The target is the mRNA interferase RelE/StbE from Bacillaceae: MKDIQKEIEKLNEYLLRFHTQVFFSRNSLQDFKSYSKGQRKQILALIVKQAMKGAMLKPKGNGNQLHPPLHQFAKIKPKSMSLRVIYRLVEKDEIVEMQIIAIGPRDRNEVYEMAKSRIHLFFEEIQQRGT

The starting binder is a nanobody: EVQLVESGGGLVEAGGSLRLSCVASGLSSGPPTMAWFRQVPGQEREFVSHIRLSDGSTYYADSVKGRFTISRDNAKNAMYLQMNELKPDDTAVYYCAAVPLDLDRDTDEELYVFWGQGTQVTVSS

Predicted starting complex, target first:
């Protein structure tokens, strides 16, 4: 449990040189913790790759953007894993932050329902981080 | 900025050998996982081999096992691919790839973040 947060902190220290940060909401961190150690490494690799694309491209308008009420979010759709990562890219003070709201199964729209139910709490958490 | 630069490609007769090199720059320490992929024009990129910094473990595609050896020199931030008993089917552009995570036997190109420009290997029959 504590090792997972430490792993994310170390990743963010590394990513800072690329003007990039990753943020897990409280709920998405629980999603992440539910995966195996090997799957968590794969999920982080996908997140890092997408975050770096955003830092080199415009922060907005990466493919896979979602429809309302999730129009501020996009998804990562790995070919080799049966999951999706729902995220939001925000640029602030020359840092691109990839804000994760949900990680869940690719099937049956489950991850989209998870994200929709979390929208209010997610933005409250973002605000409380010293916006 | 992280840069991966491949070298050592060229033309070789079947049965011959080549040694590819990949040097990583822009990092204070080598990437946790480095890999070789190859691509024939018009085909999807194919995993060849990877090596992990943490324990030095290696993993190979079945098509190259016993003929290719991956290694790395952490002091030089370099990775090598010794290719022996080359066949015409090994003709491809060879790419160096890396990820800042310690991956476990993952062969999917989708997981790799940094990529080199590629070096051509041509094996004549």
């Amino acid at each position: 449990m504590k090792d997972i947060q430490k792993e994310i902190e170390k990743l963010n220290e590394y990513l800072l040189r690329f003007h990039t940060q990753v943020f897990f909401s409280r709920n998405s961190l629980q999603d992440f913790k539910s995966y195996s150690k090997g799957q968590r490494k794969q999920i982080l690799a996908l997140i890092v790759k997408q975050a770096m694309k955003g830092a080199m491209l415009k922060p907005k308008g990466n493919g896979n953007q979602l429809h309302p009420p999730l129009h501020q979010f996009a998804k990562i759709k790995p070919k080799s894993m049966s999951l999706r990562v729902i995220y939001r890219l925000v640029e602030k003070d020359e840092i691109v932050e990839m804000q994760i709201i949900a990680i869940g199964p690719r099937d049956r729209n489950e991850v989209y329902e998870m994200a929709k139910s979390r929208i209010h709490l997610f933005f409250e958490e973002i605000q409380q981080r010293g916006t | 900025e992280v840069q991966l630069v491949e070298s050592g490609g060229g033309l070789v007769e079947a049965g011959g050998s080549l040694r590819l090199s990949c040097v990583a720059s822009g990092l204070s320490s080598g990437p946790p996982t480095m890999a070789w992929f190859r691509q024939v024009p018009g085909q999807e990129r194919e995993f060849v081999s990877h090596i992990r910094l943490s324990d030095g473990s290696t993993y190979y595609a079945d098509s190259v096992k016993g003929r290719f050896t991956i290694s790395r020199d952490n002091a030089k931030n370099a990775m090598y691919l010794q290719m022996n008993e080359l066949k015409p089917d090994d003709t491809a552009v060879y790419y160096c790839a890396a990820v800042p995570l310690d991956l476990d036997r993952d062969t999917d190109e989708e997981l790799y973040v940094f990529w080199g420009q590629g070096t051509q290997v041509t094996v004549s029959s």

The site is a helical surface of the target, including Tyr14, Arg17, Phe18 and the stretch from Lys41 to Met52, together with a loop running from Lys77 to Ser80. The binder meets it mainly through CDR3, with some contact from CDR1 and the framework. Residues are numbered sequentially along each chain, not by an antibody scheme.

All structures and binding effects here are computed predictions rather than laboratory measurements. Each variant is made from the working design, the best binder so far, and compared with it.

The binder's Asp102, in CDR3, hydrogen-bonds through its backbone to target Lys41. Does predicted binding rise with glutamate in its place? No, it stays about flat, and the working design stands. Glu102 keeps the bond, as one might expect of a contact that does not use the side chain.

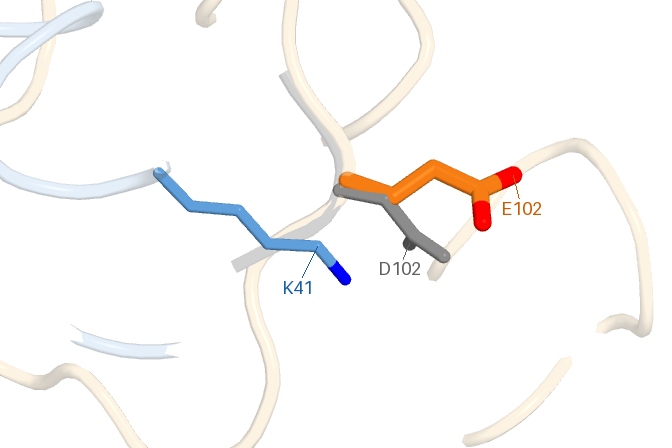
Glutamate in place of Asp102 beside target Lys41, with the old side chain gray, the new one orange and the target's residues blue. Throughout, dashed lines are the polar contacts of just the one model drawn; only those that persist from model to model count as bonds in the text.

Leu111, in CDR3, rests against target Gln42, Ala45 and Leu46. With isoleucine in its place, is the variant predicted to bind less or more avidly? Less avidly, so leucine stays. Ile111 holds only Leu46, although binder Asp108 gains packing against target Ser80. Isoleucine branches closer to the backbone and probably cannot spread across the helix as leucine does.

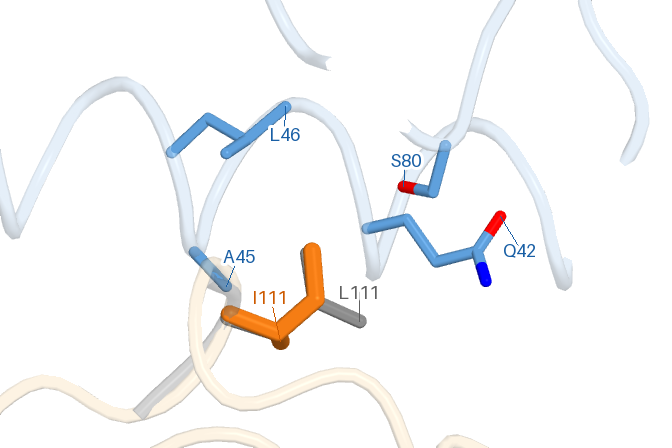
Isoleucine in place of Leu111, with target Gln42, Ala45, Leu46 and Ser80.

Binder Glu110, in CDR3, packs against target Leu46 and Pro78 and hydrogen-bonds to Lys49, the Lys79 backbone and Ser80. Is the interface damaged by aspartate in its place, together with tryptophan in place of Asp102, the backbone partner of target Lys41? Yes, predicted binding suffers badly, and the variant is dropped. No reliable bound structure emerges. The shorter aspartate may fail to reach the target loop, but the bulky tryptophan could also be responsible.

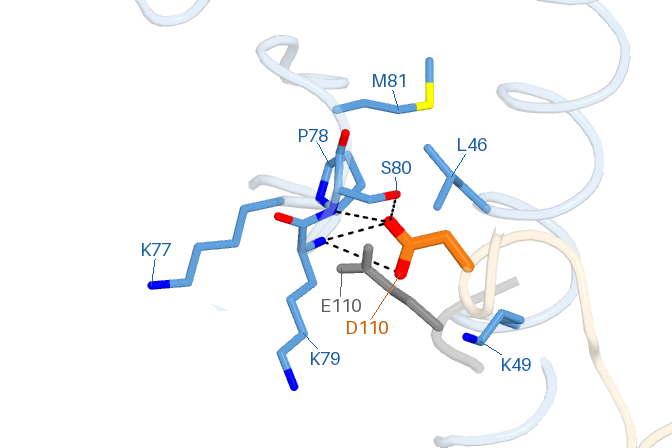
Aspartate in place of Glu110, with target Leu46, Lys49 and the loop from Lys77 to Met81.

In CDR3, Val99 grazes target Ala45, Leu101 packs against target Leu11, Leu44 and Ala45, and Glu110 grips the target loop. Is the binder worse with methionine in place of Val99, isoleucine in place of Leu101 and serine in place of Glu110? Yes, it is predicted to bind worse and is set aside. Met99 packs on target Ala45 and Val48, and Ile101 keeps leucine's partners, but Ser110 retains only the backbone bond to target Lys49. Losing the loop is the likeliest cost, though no mutation is isolated.

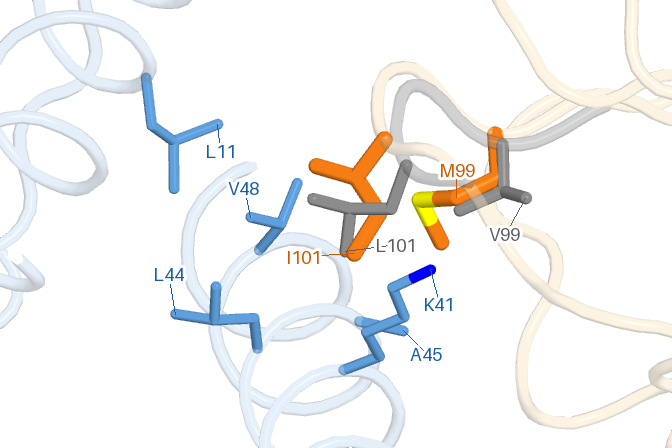
Isoleucine in place of Leu101 and methionine in place of Val99, with target Leu11, Leu44, Ala45 and Val48.

Leu27, in CDR1, lies against target Arg17, while in CDR3 Val99 brushes target Ala45 and Pro100 sits on target Tyr14 and Val48. How does recognition change with glutamate in place of both Leu27 and Pro100, and leucine in place of Val99? Predicted recognition worsens sharply, and none is kept. The complex cannot be modelled with confidence. Trading a rigid proline for a charge on a hydrophobic patch is a plausible cause, but the other mutations may contribute.

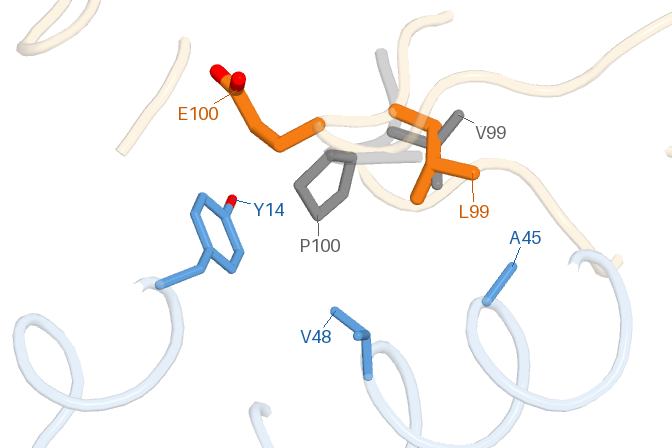
Glutamate in place of Pro100 and leucine in place of Val99, with target Tyr14, Ala45 and Val48.

In CDR3, Asp104 only skims target Lys41, and Tyr112 bonds through its backbone to target Lys49. Does a variant with tryptophan in place of Asp104 and isoleucine in place of Tyr112 at least match the working design? No, its predicted binding falls short. Trp104 packs on Lys41 and Ile112 keeps the backbone bond, but binder Asp106 and Asp108 lose their hydrogen bonds to target Gln42 and Ser80. Either mutation may have shifted CDR3.

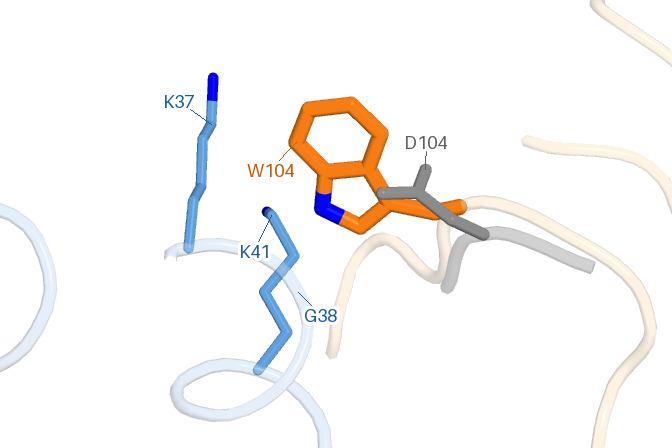
Tryptophan in place of Asp104, with target Lys37, Gly38 and Lys41.

Ser28, in CDR1, makes only glancing contact with target Arg17. Does predicted binding rise with proline in its place? Yes, and this variant becomes the working design. Pro28 packs against Arg17, although binder Phe114 leaves target Phe18. The ring offers a nonpolar surface to the arginine's long side chain and may also stiffen CDR1.

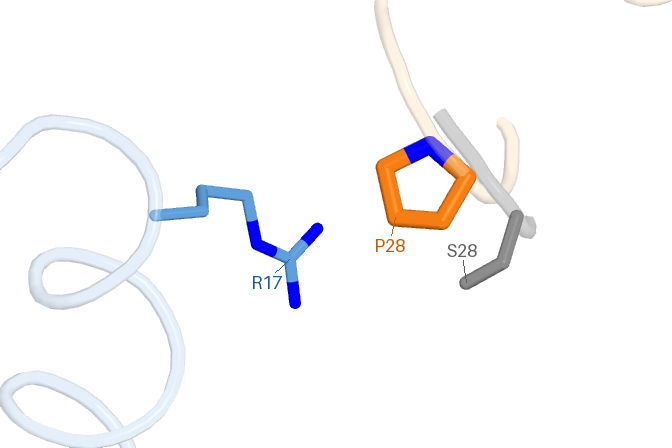
Proline in place of Ser28, beside target Arg17.

Asp55, in CDR2, has no lasting contact, Leu101 now packs on target Leu44 and Ala45, and Asp108, in CDR3, hydrogen-bonds to target Ser80. With glycine in place of Asp55, valine in place of Leu101 and asparagine in place of Asp108, is predicted binding less or more avid? More avid, and all three are carried forward. Gly55 stays clear of the target, Val101 adds packing on target Lys41, and Asn108 keeps the Ser80 bond without a charge. Binder Asp104 loses a salt bridge to Lys41. The smaller valine may seat better, but the credit cannot be divided.

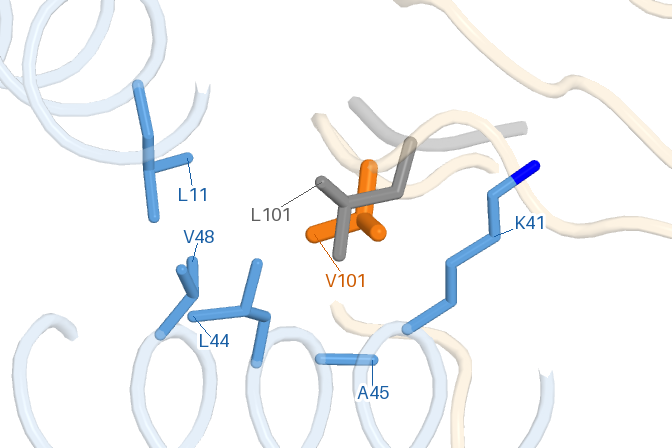
Valine in place of Leu101, with target Lys41, Leu44, Ala45 and Val48.

Pro32, in CDR1, makes no steady contact, and Arg52, in CDR2, lies near the like charge of target Lys41. Is the interface damaged by alanine in place of Pro32 and isoleucine in place of Arg52? No, predicted binding holds about level, and the working design is unchanged. Neither new residue engages the target. The charge pairing disappears and binder Pro28 reaches target Tyr14, but CDR3 loosens at target Lys41, Gln42 and Leu46, so gains and losses may cancel.

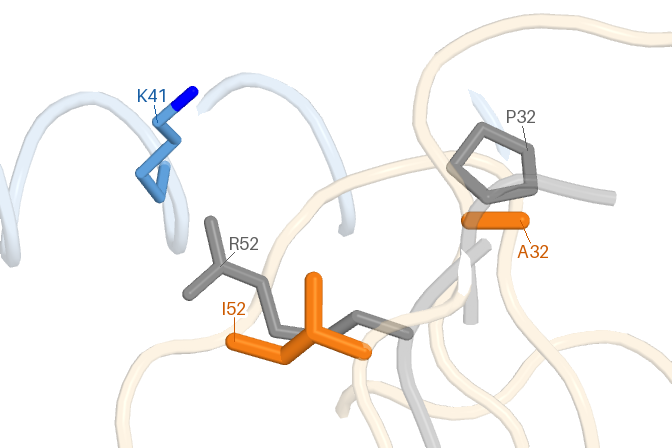
Isoleucine in place of Arg52 and alanine in place of Pro32, with target Lys41.

Gly26, in CDR1, now just brushes target Phe18. Is the binder worse with serine in its place? No, it is predicted to bind about the same, and glycine stays. Ser26 finds no steady partner, suggesting that little is at stake for a small residue here.

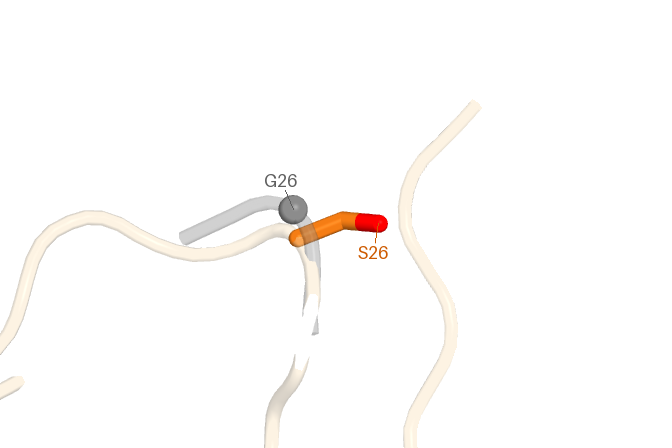
Serine in place of Gly26, with no target residue close enough to draw.

Glu110 still holds the target loop, and Val113, also in CDR3, packs against target Lys49. How does recognition change with tyrosine in place of Glu110 and glutamate in place of Val113? It is predicted to worsen greatly, and both are discarded. No dependable structure results. Tyrosine probably cannot reproduce glutamate's bonds to the loop, and a charge may be ill suited to valine's place against the helix.

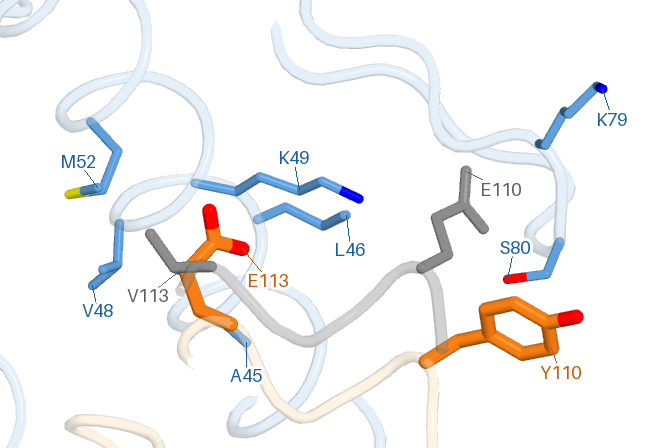
Tyrosine in place of Glu110 and glutamate in place of Val113, with target Leu46, Lys49, Met52, Lys79 and Ser80.

In CDR1, Ser29 hydrogen-bonds to target Arg17, while Pro32 remains out of contact. Does a variant with valine in place of Ser29 and alanine in place of Pro32 at least match the working design? Yes, it surpasses it in predicted binding and takes over. Val29 gives up the bond and only grazes target Tyr14, but Ala32 packs on that tyrosine. Binder Pro28 both packs against Tyr14 and bonds to it through the backbone, and binder Pro31 reaches target Leu11, while CDR3 loses contacts with target Lys41. CDR1 seems to settle onto the helix. Ala32 brought no net gain alongside Ile52, so the benefit may depend on Val29.

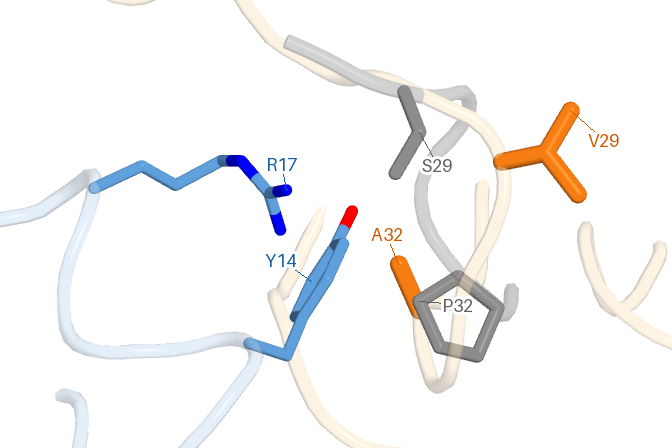
Valine in place of Ser29 and alanine in place of Pro32, with target Tyr14 and Arg17.

Gly30, in CDR1, lightly touches target Tyr14. Does predicted binding rise with leucine in its place? No, it falls, so glycine stays. Leu30 finds no steady partner. Despite some new packing nearby, binder Pro28 loses target Tyr14 and Pro31 loses target Leu11. Glycine probably permits a backbone turn that positions its neighbours.

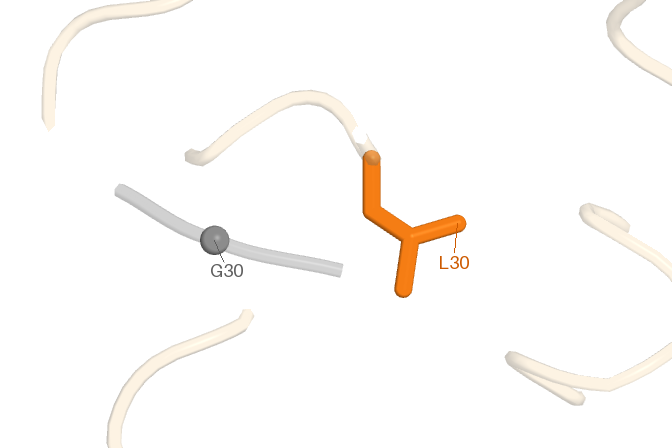
Leucine in place of Gly30, with the old binder laid onto the new pose and no target residue close enough to draw.

Asp104 grazes target Lys41, and Leu111 covers target Gln42, Ala45 and Leu46. With glycine in place of Asp104 and tyrosine in place of Leu111, is predicted binding less or more avid? Less avid, and neither is kept. Gly104 has no lasting contact, while Tyr111 keeps leucine's partners and adds a hydrogen bond to target Ser80. However, CDR1 loses part of its hold on target Tyr14 and Leu11. The larger ring or the more flexible backbone may shift the whole binder.

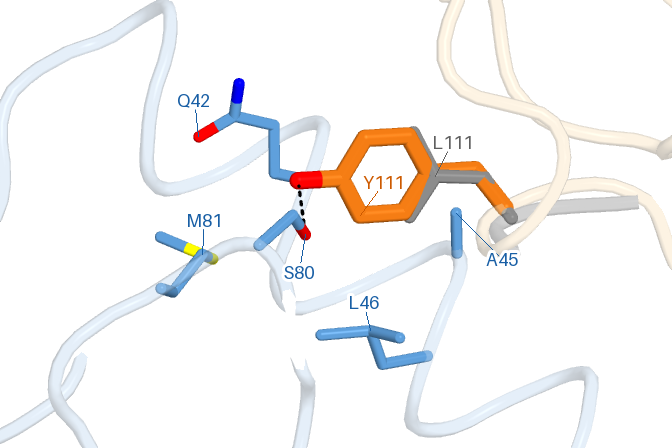
Tyrosine in place of Leu111, with target Gln42, Ala45, Leu46 and Ser80.

Asp106, in CDR3, both packs against target Gln42 and hydrogen-bonds to it. Does leucine in its place damage the interface? Yes, binding likely suffers, and aspartate stays. Leu106 keeps the packing but has no polar group for the bond, which is probably the main cost. Packing on target Phe18, Leu11 and Ala45 also thins elsewhere.

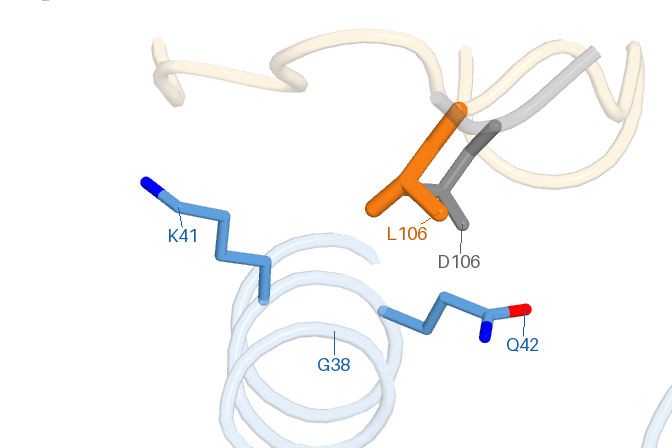
Leucine in place of Asp106, with target Gly38, Lys41 and Gln42.

Asp102 now only skims target Lys41. Is the binder worse with proline in its place? No, predicted binding is about the same, and the working design stands. Pro102 is just as peripheral, while binder Leu103 gains packing on Lys41 and Asp104 a salt bridge to it. Contacts with this lysine seem to come and go with little consequence.

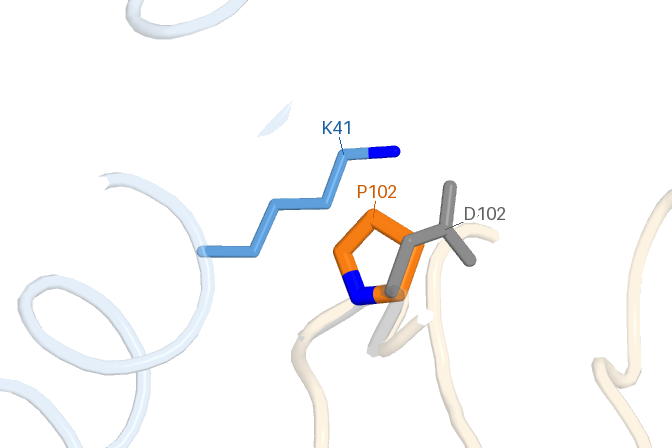
Proline in place of Asp102, beside target Lys41.

Gly26 brushes target Phe18, and Asp106 holds target Gln42. How does recognition change with isoleucine in place of Gly26 and serine in place of Asp106? Predicted recognition worsens, and the variant is set aside. Ile26 has no steady partner, Ser106 hardly reaches Gln42, and CDR1 loses contacts with target Tyr14 and Leu11. The missing Gln42 bond echoes the leucine result, although Ile26 may share the blame.

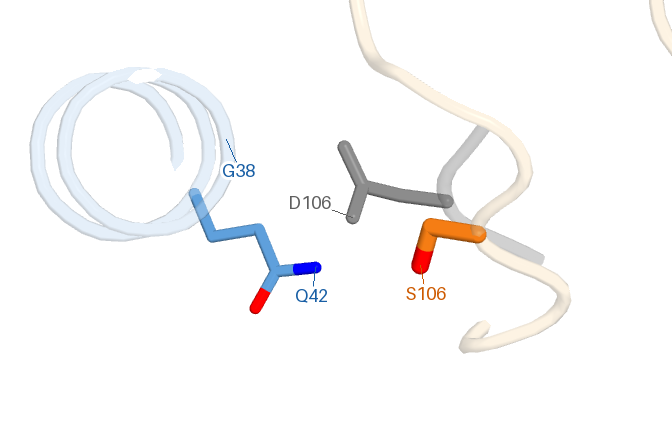
Serine in place of Asp106, with target Gly38 and Gln42.

Val113 now packs against target Lys49 and Met52. Does a variant with aspartate in its place at least match the working design? No, its predicted binding falls far short. Asp113 still lies against Lys49, but forms no salt bridge and loses Met52. Although contacts appear at target Arg17 and Lys41, binder Val2 and Leu27 leave target Phe18, and Pro28 loses its bond to target Tyr14. This spot apparently needs a nonpolar side chain despite the nearby lysine, which also fits the earlier variant carrying Glu113.

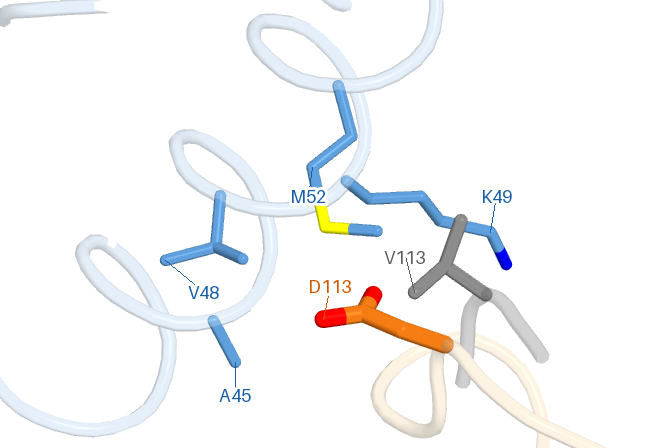
Aspartate in place of Val113, with target Ala45, Val48, Lys49 and Met52.

The best design overall carries Pro28, Val29, Ala32, Gly55, Val101 and Asn108. It is predicted to bind far better than the starting nanobody, with a confidently modelled interface.

Its sequence is: EVQLVESGGGLVEAGGSLRLSCVASGLPVGPATMAWFRQVPGQEREFVSHIRLSGGSTYYADSVKGRFTISRDNAKNAMYLQMNELKPDDTAVYYCAAVPVDLDRDTNEELYVFWGQGTQVTVSS

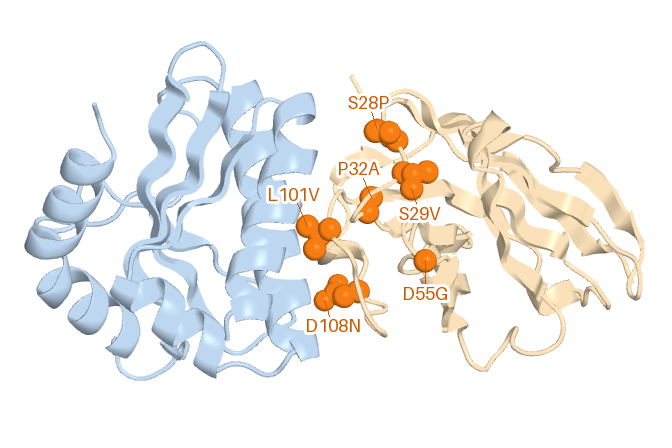
The whole final complex, with the target pale blue, the binder pale orange and side chains that differ from the start as orange spheres.

The predictions favor a binder that covers the target's helices with compact nonpolar side chains. In CDR3, Pro100 lies across target Tyr14, Leu15, Phe18, Val48 and Met52, and Val101 meets target Leu44, Ala45 and Val48. Leu111 spans target Gln42 to Leu46, and Val113 covers target Lys49 and Met52. In CDR1, the favored arrangement has Pro28, Pro31 and Ala32 around target Tyr14, with glycine kept at position 30.

Polar groups are favored where they make specific hydrogen bonds: binder Asp106 with target Gln42, and binder Glu110 with the target loop at Lys79 and Ser80, joined there by Asn108. Every variant lacking Glu110 fares worse, though each carries other mutations too. Binder position 102 accepts glutamate or proline, and position 26 accepts serine.

The predictions argue against an acid at binder position 113, isoleucine at 111, leucine at 30 and giving up the hydrogen bond at 106. They also suggest that extra contacts with target Lys41 are a poor trade for a weaker hold on target Tyr14 and Phe18.